# Tuning a nanobody against a Streptomyces DUF4177 protein

The starting design is a 119-residue nanobody, modelled lying against a helix of a DUF4177 domain-containing protein from Streptomyces.

Target: MLKKLLKRLAIPPIEVAAGDAWKRGDTVFIRKFHPRPTKHDADLAKAIQDVTAIGWTLVSSQFEGDGLQRHANLVFTRP

Starting binder: QVQLQESGGGLVQAGGSLRLSCAASGSTLSSFNVGWYRQAPGKLRELVAAILDDGSIRYADSVKGRFTISRDNAKNTVYLQMNSLKAEDTAVYYCNALIILHSQIKIYWGQGTQVTVSS

Here is the predicted structure of the unmutated complex.
């Protein structure tokens, strides 16, 4: 459901974008990830697991904002 | 520090069952988000099932009703019970454990176990 909505708005889900970047042969994948405030750790864990499952390696995670605006700047590379 | 060891893979007839195990050493899995992933030849690795640190459970649509993920904290092990296996379930299955600490995210992968479903 959410994945289809984001695609309609030209903002693909993180796992879709990571898959596309991997297929293109990109060596770095960078995404500012905004988890839902009430499910912050669960959304973040799912996102990272899905991206690393493709083959990406998480090399940087920087948290910014606080409370309801907390988000993560994620950097992945190929192994 | 944390090591994950998958077991329980093998060759099975279509319609059969297998139980995969992911045993951890070096830390307790009860604090981790644990997932089973699989990769068939020529395909991207995909999520099969996950059990999160808050106890919530997720399944891929393709396995709902056939696979069950569970956690046994006394044995520090997460299981994937796979029933009604189909040829398309043939893949290498990987265990993944992820923990989020204040300023750090730690991710561990097992080496994988082969599941082959013959028709």
């Amino acid at each position: 459901m959410l994945k289809k909505l984001l695609k309609r708005l030209a903002i693909p889900p993180i796992e879709v974008a990571a898959g596309d970047a991997w297929k293109r042969g990109d060596t770095v994948f960078i995404r500012k990830f905004h988890p839902r405030p009430t499910k912050h750790d669960a959304d973040l864990a799912k996102a990272i697991q899905d991206v690393t499952a493709i083959g990406w390696t998480l090399v940087s995670s920087q948290f910014e904002g606080d409370g309801l605006q907390r988000h993560a700047n994620l950097v992945f590379t190929r192994p | 520090q944390v090591q994950l060891q998958e077991s329980g893979g093998g060759l099975v007839q279509a319609g059969g069952s297998l139980r995969l195990s992911c045993a951890a050493s070096g830390s307790t899995l009860s604090s981790f988000n644990v997932g089973w992933y699989r990769q068939a030849p020529g395909k991207l690795r995909e999520l099969v099932a996950a059990i999160l640190d808050d106890g919530s459970i997720r399944y891929a649509d393709s396995v709902k009703g056939r696979f069950t993920i569970s956690r046994d904290n006394a044995k520090n092990t997460v299981y994937l019970q796979m029933n009604s296996l189909k040829a398309e379930d043939t893949a290498v299955y990987y265990c993944n454990a992820l923990i989020i600490l204040h300023s750090q995210i730690k991710i561990y992968w097992g080496q994988g176990t082969q599941v082959t479903v013959s028709s």

Numbering runs sequentially along each chain, with no antibody scheme. The binder's CDR3 loop lays Leu98, Ile100, Ile105 and Ile107 along the target helix from Asp41 to Thr52, with Ile105 also reaching the neighbouring strands. Binder Asn33 and Asn96 hydrogen-bond to target Gln49, while framework residues Tyr37, Arg45 and Trp109 gather around target Ala53.

Every structure here, and every verdict on whether a change strengthens or weakens binding, is computed rather than measured. Each design is built on the best so far, called the reference, and compared with it.

## R58Q and L98Y

Do R58Q and L98Y hurt or help binding to the target?

Prediction: They hurt.

Binder Arg58 lies against target Lys46, and Leu98 rests on the target's Ala45, Ile48 and Gln49. Glutamine removes a like-charge pairing, while tyrosine adds a bulky ring. The design has no reliable pose, so neither change can be singled out.

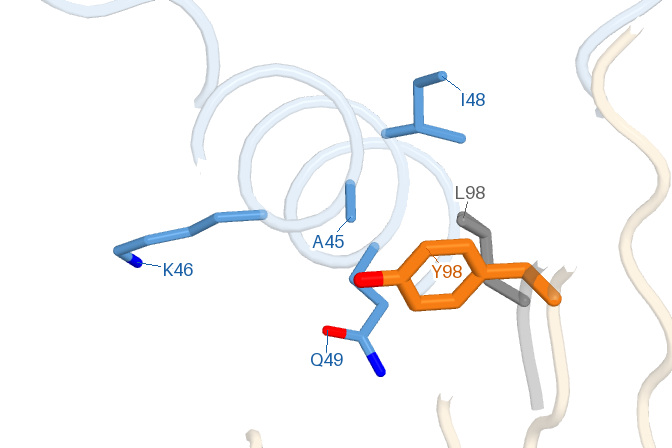
L98Y beside target Ala45, Ile48 and Gln49, with the old side chain gray, the new one orange and target residues blue. The close-ups each come from a single predicted structure, whose polar contacts are dashed; some don't hold up in repeat predictions, and the text doesn't count them.

## R58F

Where does R58F stand relative to the reference?

Prediction: Ahead of the reference.

Phenylalanine at this CDR2 position keeps the contact with target Lys46 without putting a second positive charge beside it. Relieving that repulsion probably helps in this pose, where arginine has no compensating salt bridge. Binder Tyr37 also gains target Asp50, while binder Trp109 loses target Thr52. R58F is carried forward.

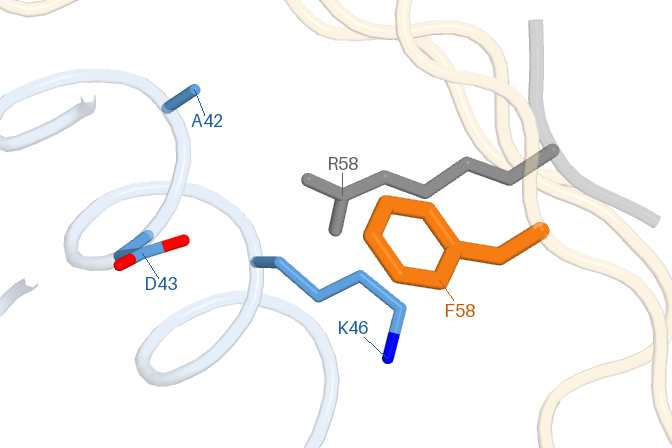
R58F with target Ala42, Asp43 and Lys46.

## L98M and S103L

Do L98M and S103L push affinity up or down?

Prediction: Down, by a lot.

Flexible methionine replaces the branched leucine seated on the target helix, and binder Ser103, which has no stable partner, becomes hydrophobic. No dependable placement emerges. Disturbed packing at position 98 is plausible, but the pair does not isolate it.

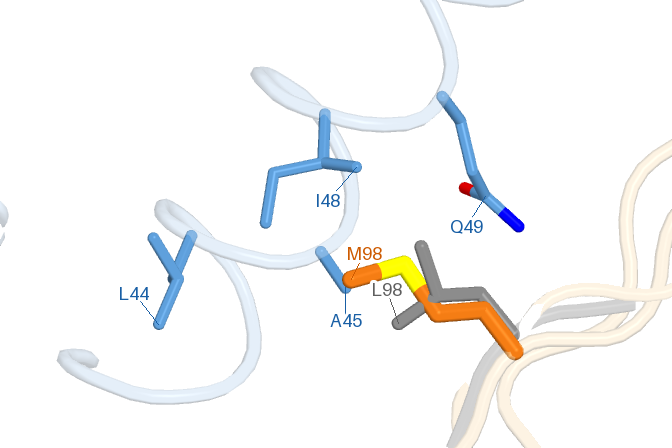
L98M with target Leu44, Ala45, Ile48 and Gln49.

## N33I and S56W

What do N33I and S56W do to the interaction?

Prediction: They loosen it greatly.

In CDR1, Asn33 touches target Ala45 and makes a backbone hydrogen bond with target Gln49. Binder Ser56 only grazes target Lys39. Both polar residues become bulkier and greasier, which may crowd the interface, though the pose is too uncertain to tell.

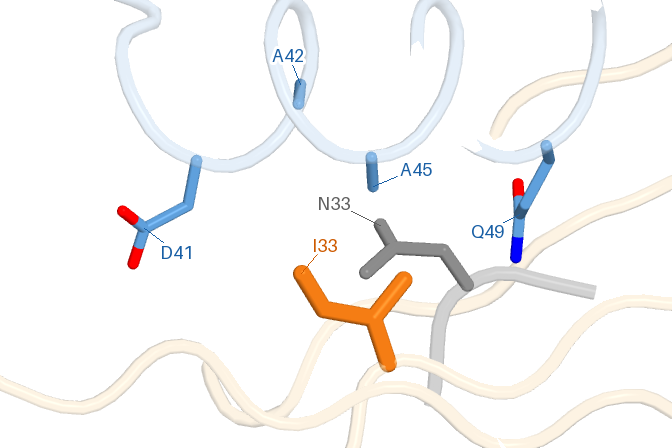
N33I with target Asp41, Ala42, Ala45 and Gln49.

## I105V and I107F

Do I105V and I107F help binding or hurt it?

Prediction: They hurt badly.

Binder Ile105 nestles against target Ile48 and Leu58, while binder Ile107 brushes target Ile48 and Thr52. The changes shorten one side chain and enlarge the other. Both remain hydrophobic, suggesting that shape matters, but there is no trustworthy pose to inspect.

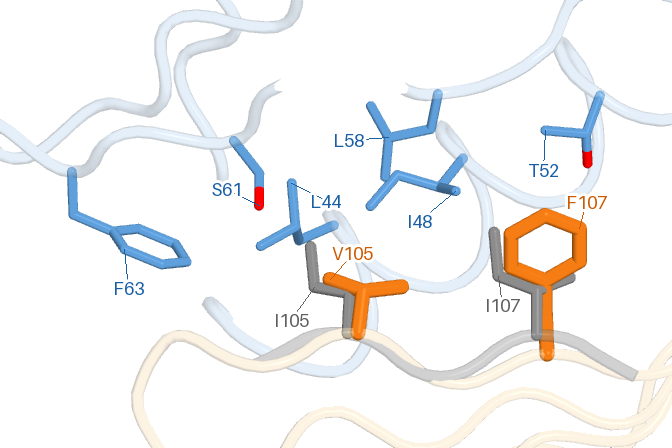
I105V and I107F with target Ile48, Thr52, Leu58 and Phe63.

## L98F

Where does L98F stand against the reference?

Prediction: Far behind the reference.

This change alone leaves the binder without a convincing placement. Leucine fits against target Ala45, Ile48 and Gln49, and a broad, rigid ring probably sits less comfortably on that stretch of helix. Being hydrophobic is apparently not enough.

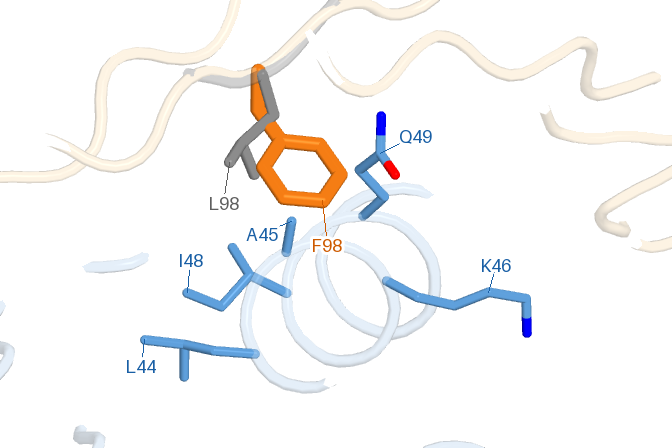
L98F, laid onto the earlier design's pose, with target Ala45, Ile48 and Gln49.

## N33S and F58E

Do N33S and F58E move affinity up or down?

Prediction: Up.

Binder Ser33 gives up target Ala45 but keeps the backbone hydrogen bond with target Gln49 and also bonds to it through its side chain. Binder Glu58 stays against target Lys46, now forming a salt bridge. Either polar pairing could explain the gain. Elsewhere, binder Leu47 and Ile107 settle against target Lys46 and Thr52, respectively. Both changes enter the reference.

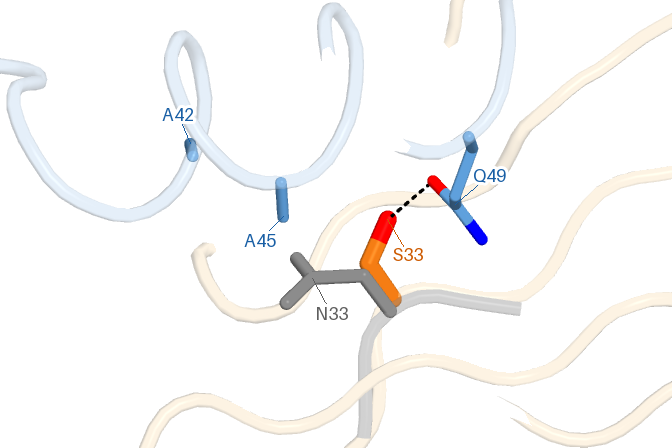
N33S with target Ala42, Ala45 and Gln49.

## G35D and D53V

How do G35D and D53V affect the interaction?

Prediction: They loosen it sharply.

Binder Gly35 lightly touches target Gln49, and binder Asp53 skims target Asp41 and Ala42. Replacing glycine may force a charge into a tight space, while valine removes a polar group from CDR2. With no reliable pose, the cause stays open.

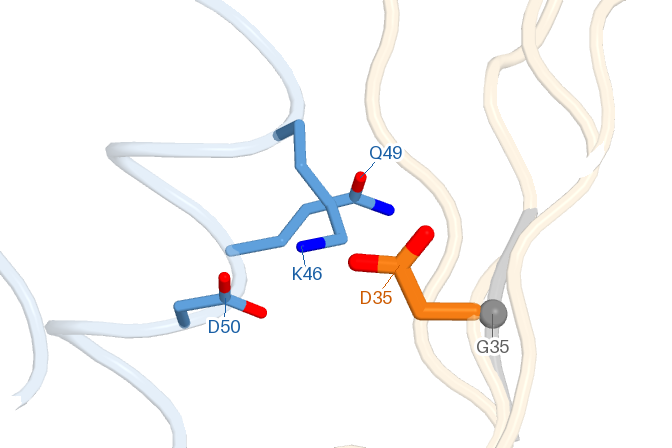
G35D, laid onto the earlier design's pose, with target Lys46, Gln49 and Asp50.

## E58R and L101G

Do E58R and L101G hurt or help binding?

Prediction: They help.

The pose shifts. Binder Arg58 gives up glutamate's salt bridge and again lies against the like-charged target Lys46, but now it hydrogen-bonds to target Gln49 and forms a salt bridge with target Asp50. Binder Leu101 has no lasting contact, whereas Gly101 just reaches target Phe63 and Arg70.

In the framework, Arg45 gains hydrogen bonds to the target backbone at Thr52 and Gly55, and Tyr37 moves its packing from target Gln49 to Thr52. Binder Ser33 loses its bonds to target Gln49. Glycine may let CDR3 relax into an arrangement that suits arginine, although neither change is tested alone. Both are carried forward.

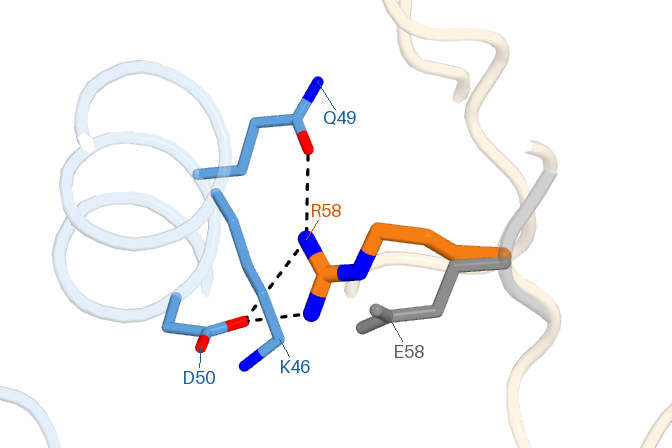
E58R, with the old binder laid onto the new pose, beside target Lys46, Gln49 and Asp50.

## D54L

Where does D54L place relative to the reference?

Prediction: Far behind the reference.

Binder Asp54 has only a glancing contact with target Ala42, and leucine finds no consistent partner, though binder Asp53 now meets target Asp41. These contacts do not explain so large a drop. Aspartate may support the shape of CDR2.

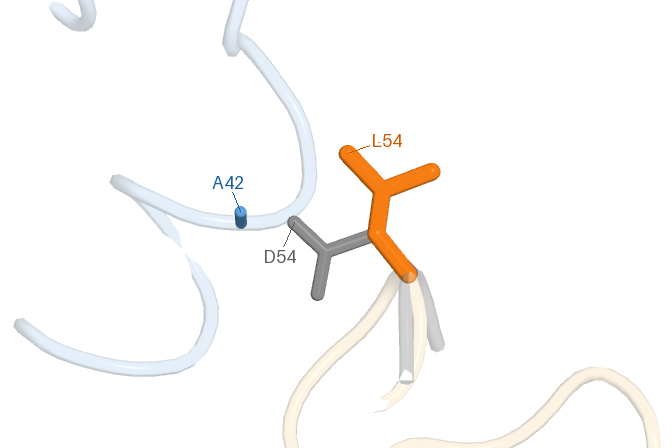
D54L with target Ala42.

## R58Q and G101H

Do R58Q and G101H send affinity up or down?

Prediction: Down.

Binder Gln58 hydrogen-bonds to target Lys46 but lacks arginine's links to target Gln49 and Asp50. Binder His101 makes no persistent contact. Binder Ser33 and Tyr37 return to their earlier contacts with target Gln49, and binder Arg45 lets go of the target backbone at Thr52 and Gly55. This looks like a retreat toward the earlier arrangement.

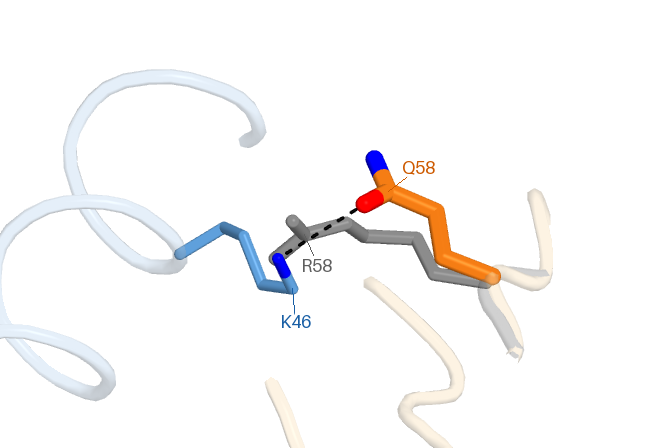
R58Q, with the old binder laid onto the new pose, beside target Lys46.

## I100M and I105V

What do I100M and I105V do to the interaction?

Prediction: They loosen it.

Binder Met100 keeps target Asp41 and Leu44 but trades target Phe63 for Ala45. Binder Val105 retains isoleucine's partners, target Leu44, Ile48, Leu58, Ser61 and Phe63, though it may fill the space less fully. Binder Ile107 loses target Leu58. Poorer hydrophobic packing may outweigh a new backbone hydrogen bond between binder Ser103 and target Phe63.

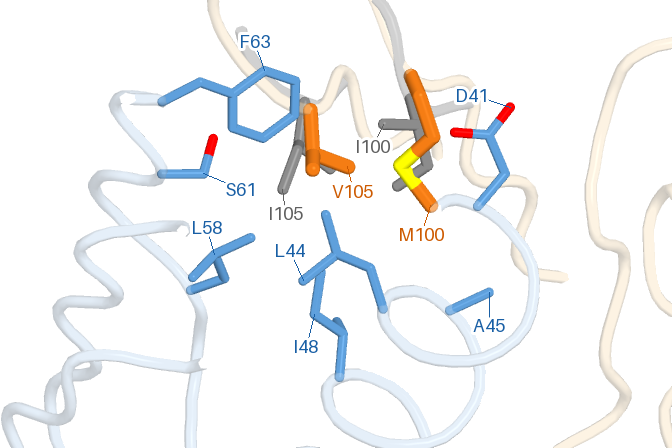
I100M and I105V with target Asp41, Leu44, Ile48, Leu58 and Phe63.

## I100K

Does I100K hurt or help binding?

Prediction: It hurts severely.

Binder Ile100 sits against target Asp41, Leu44 and Phe63. Lysine could in principle pair with the aspartate, but the design finds no dependable pose. The likely cost is putting a charge where the target's leucine and phenylalanine favor a nonpolar neighbour.

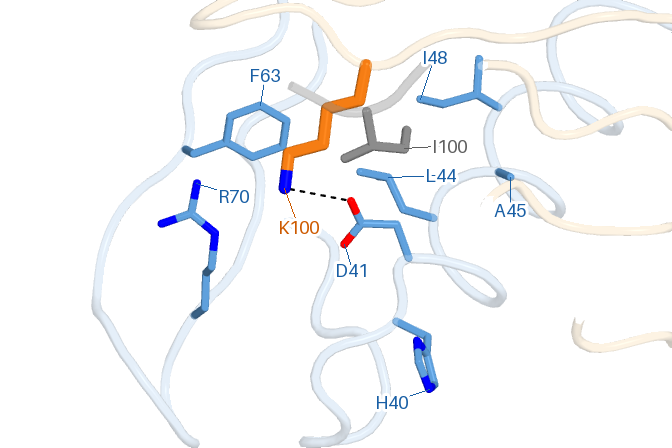
I100K with target Asp41, Leu44 and Phe63.

## I100R and I107W

Where does the design with I100R and I107W stand?

Prediction: Far behind the reference.

Binder Arg100 forms a salt bridge with target Asp41 and a hydrogen bond with target His40, but loses target Leu44. Binder Trp107 spreads beyond target Leu58 to Ile48, Thr52 and Thr57. The added contacts do not account for the result. As with lysine, charge at position 100 may be costly, though tryptophan's bulk could also contribute.

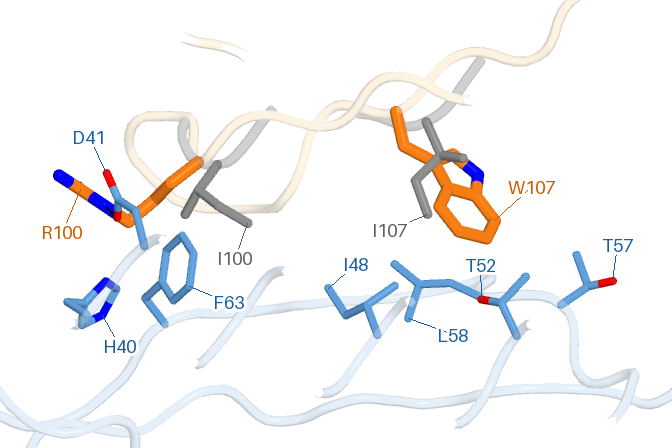
I100R and I107W with target His40, Asp41, Ile48, Thr52 and Leu58.

## L98F and H102I

Do L98F and H102I push affinity up or down?

Prediction: Down, steeply.

Binder Phe98 touches target Ala45 and Ile48 as leucine does, and binder Ile102 preserves histidine's backbone hydrogen bond to target Arg70. Binder Ile100 gains target Ala45, but binder Arg58 and Ile107 lose their packing against target Lys46 and Leu58, respectively. The ring may nudge the interface apart, consistent with L98F alone, but H102I could share the blame.

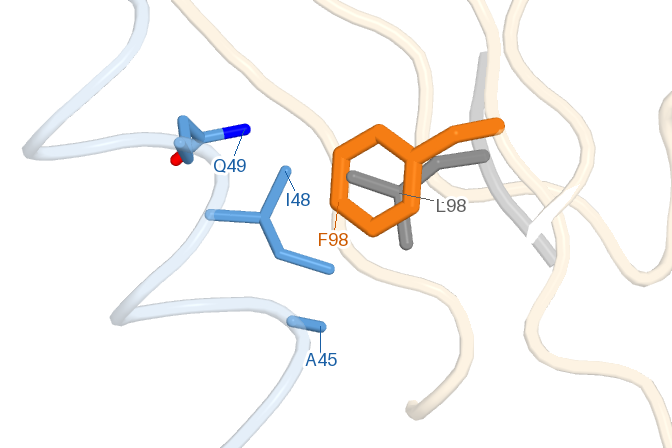
L98F with target Ala45, Ile48 and Gln49.

## L52G and I105H

How do L52G and I105H alter the interaction?

Prediction: They loosen it.

Binder Gly52 loses leucine's contact with target Ala42. Binder His105 keeps target Ile48 and Leu58 and hydrogen-bonds to target Ser61, but no longer covers target Leu44 or Phe63. Binder Arg45 also loses its bonds to target Thr52 and Gly55. Hydrogen bonds gained by binder Ser33 and Tyr37 apparently do not make up the difference.

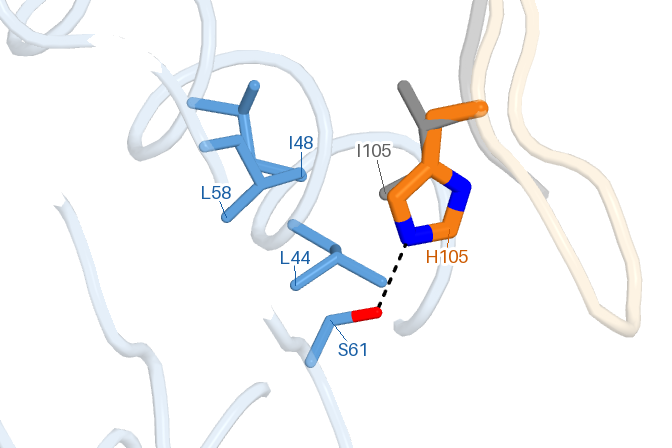
I105H, with the old binder laid onto the new pose, beside target Leu44, Ile48, Leu58 and Ser61.

## L98Y and H102V

Do L98Y and H102V help or hurt binding?

Prediction: They hurt a great deal.

Tyrosine puts a ring where binder Leu98 meets target Ala45 and Ile48, and valine replaces binder His102, whose backbone bonds to target Arg70. The pose is unresolved. The result fits the other aromatic changes at position 98, without ruling out a cost from valine.

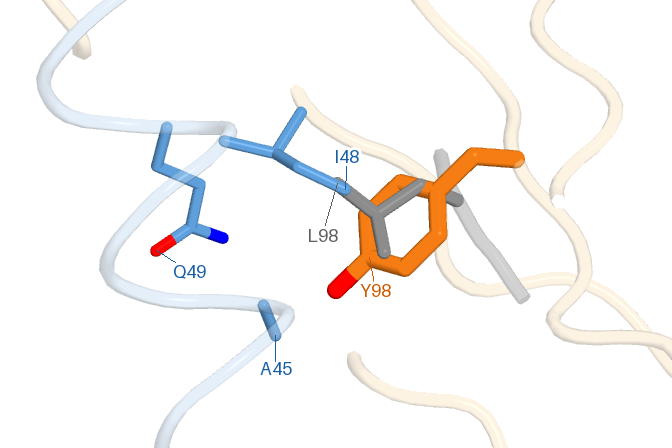
L98Y with target Ala45, Ile48 and Gln49.

## The final design: N33S and L101G

The best design is the reference established by E58R and L101G: QVQLQESGGGLVQAGGSLRLSCAASGSTLSSFSVGWYRQAPGKLRELVAAILDDGSIRYADSVKGRFTISRDNAKNTVYLQMNSLKAEDTAVYYCNALIIGHSQIKIYWGQGTQVTVSS

It differs from the start only by N33S and L101G, because position 58 passes through phenylalanine and glutamate and returns to arginine. It is predicted to bind far better than the starting design, with moderate confidence in the modelled interface.

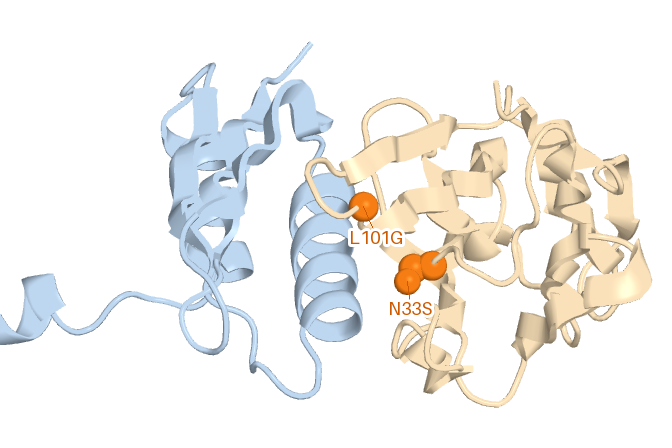
The whole final complex, with the target pale blue, the binder pale orange and side chains that differ from the start as orange spheres.

## What this target wants from a binder

The predictions favor branched, nonpolar side chains in CDR3: Leu98 on target Ala45 and Ile48, Ile100 on target Leu44 and Phe63, Ile105 between the target's helix and strands, and Ile107 on target Leu58.

Around that core, they favor binder Arg45 bonding to the target backbone, Tyr37 and Trp109 against target Thr52, and Leu52 against target Ala42. The choice at binder position 58 seems to depend on pose: phenylalanine or glutamate suits target Lys46, while arginine works when it can reach target Asp50. Small residues at binder positions 33 and 101 accompany predicted gains, though each arrives with a second change.

The clearest things to avoid, each tested alone, are phenylalanine at binder position 98, lysine at 100 and leucine in place of Asp54. Paired changes also argue for caution with other replacements of Leu98 or Ile105, and with large rings at 107. Against this target, the predictions appear to reward a snug fit more than extra contacts.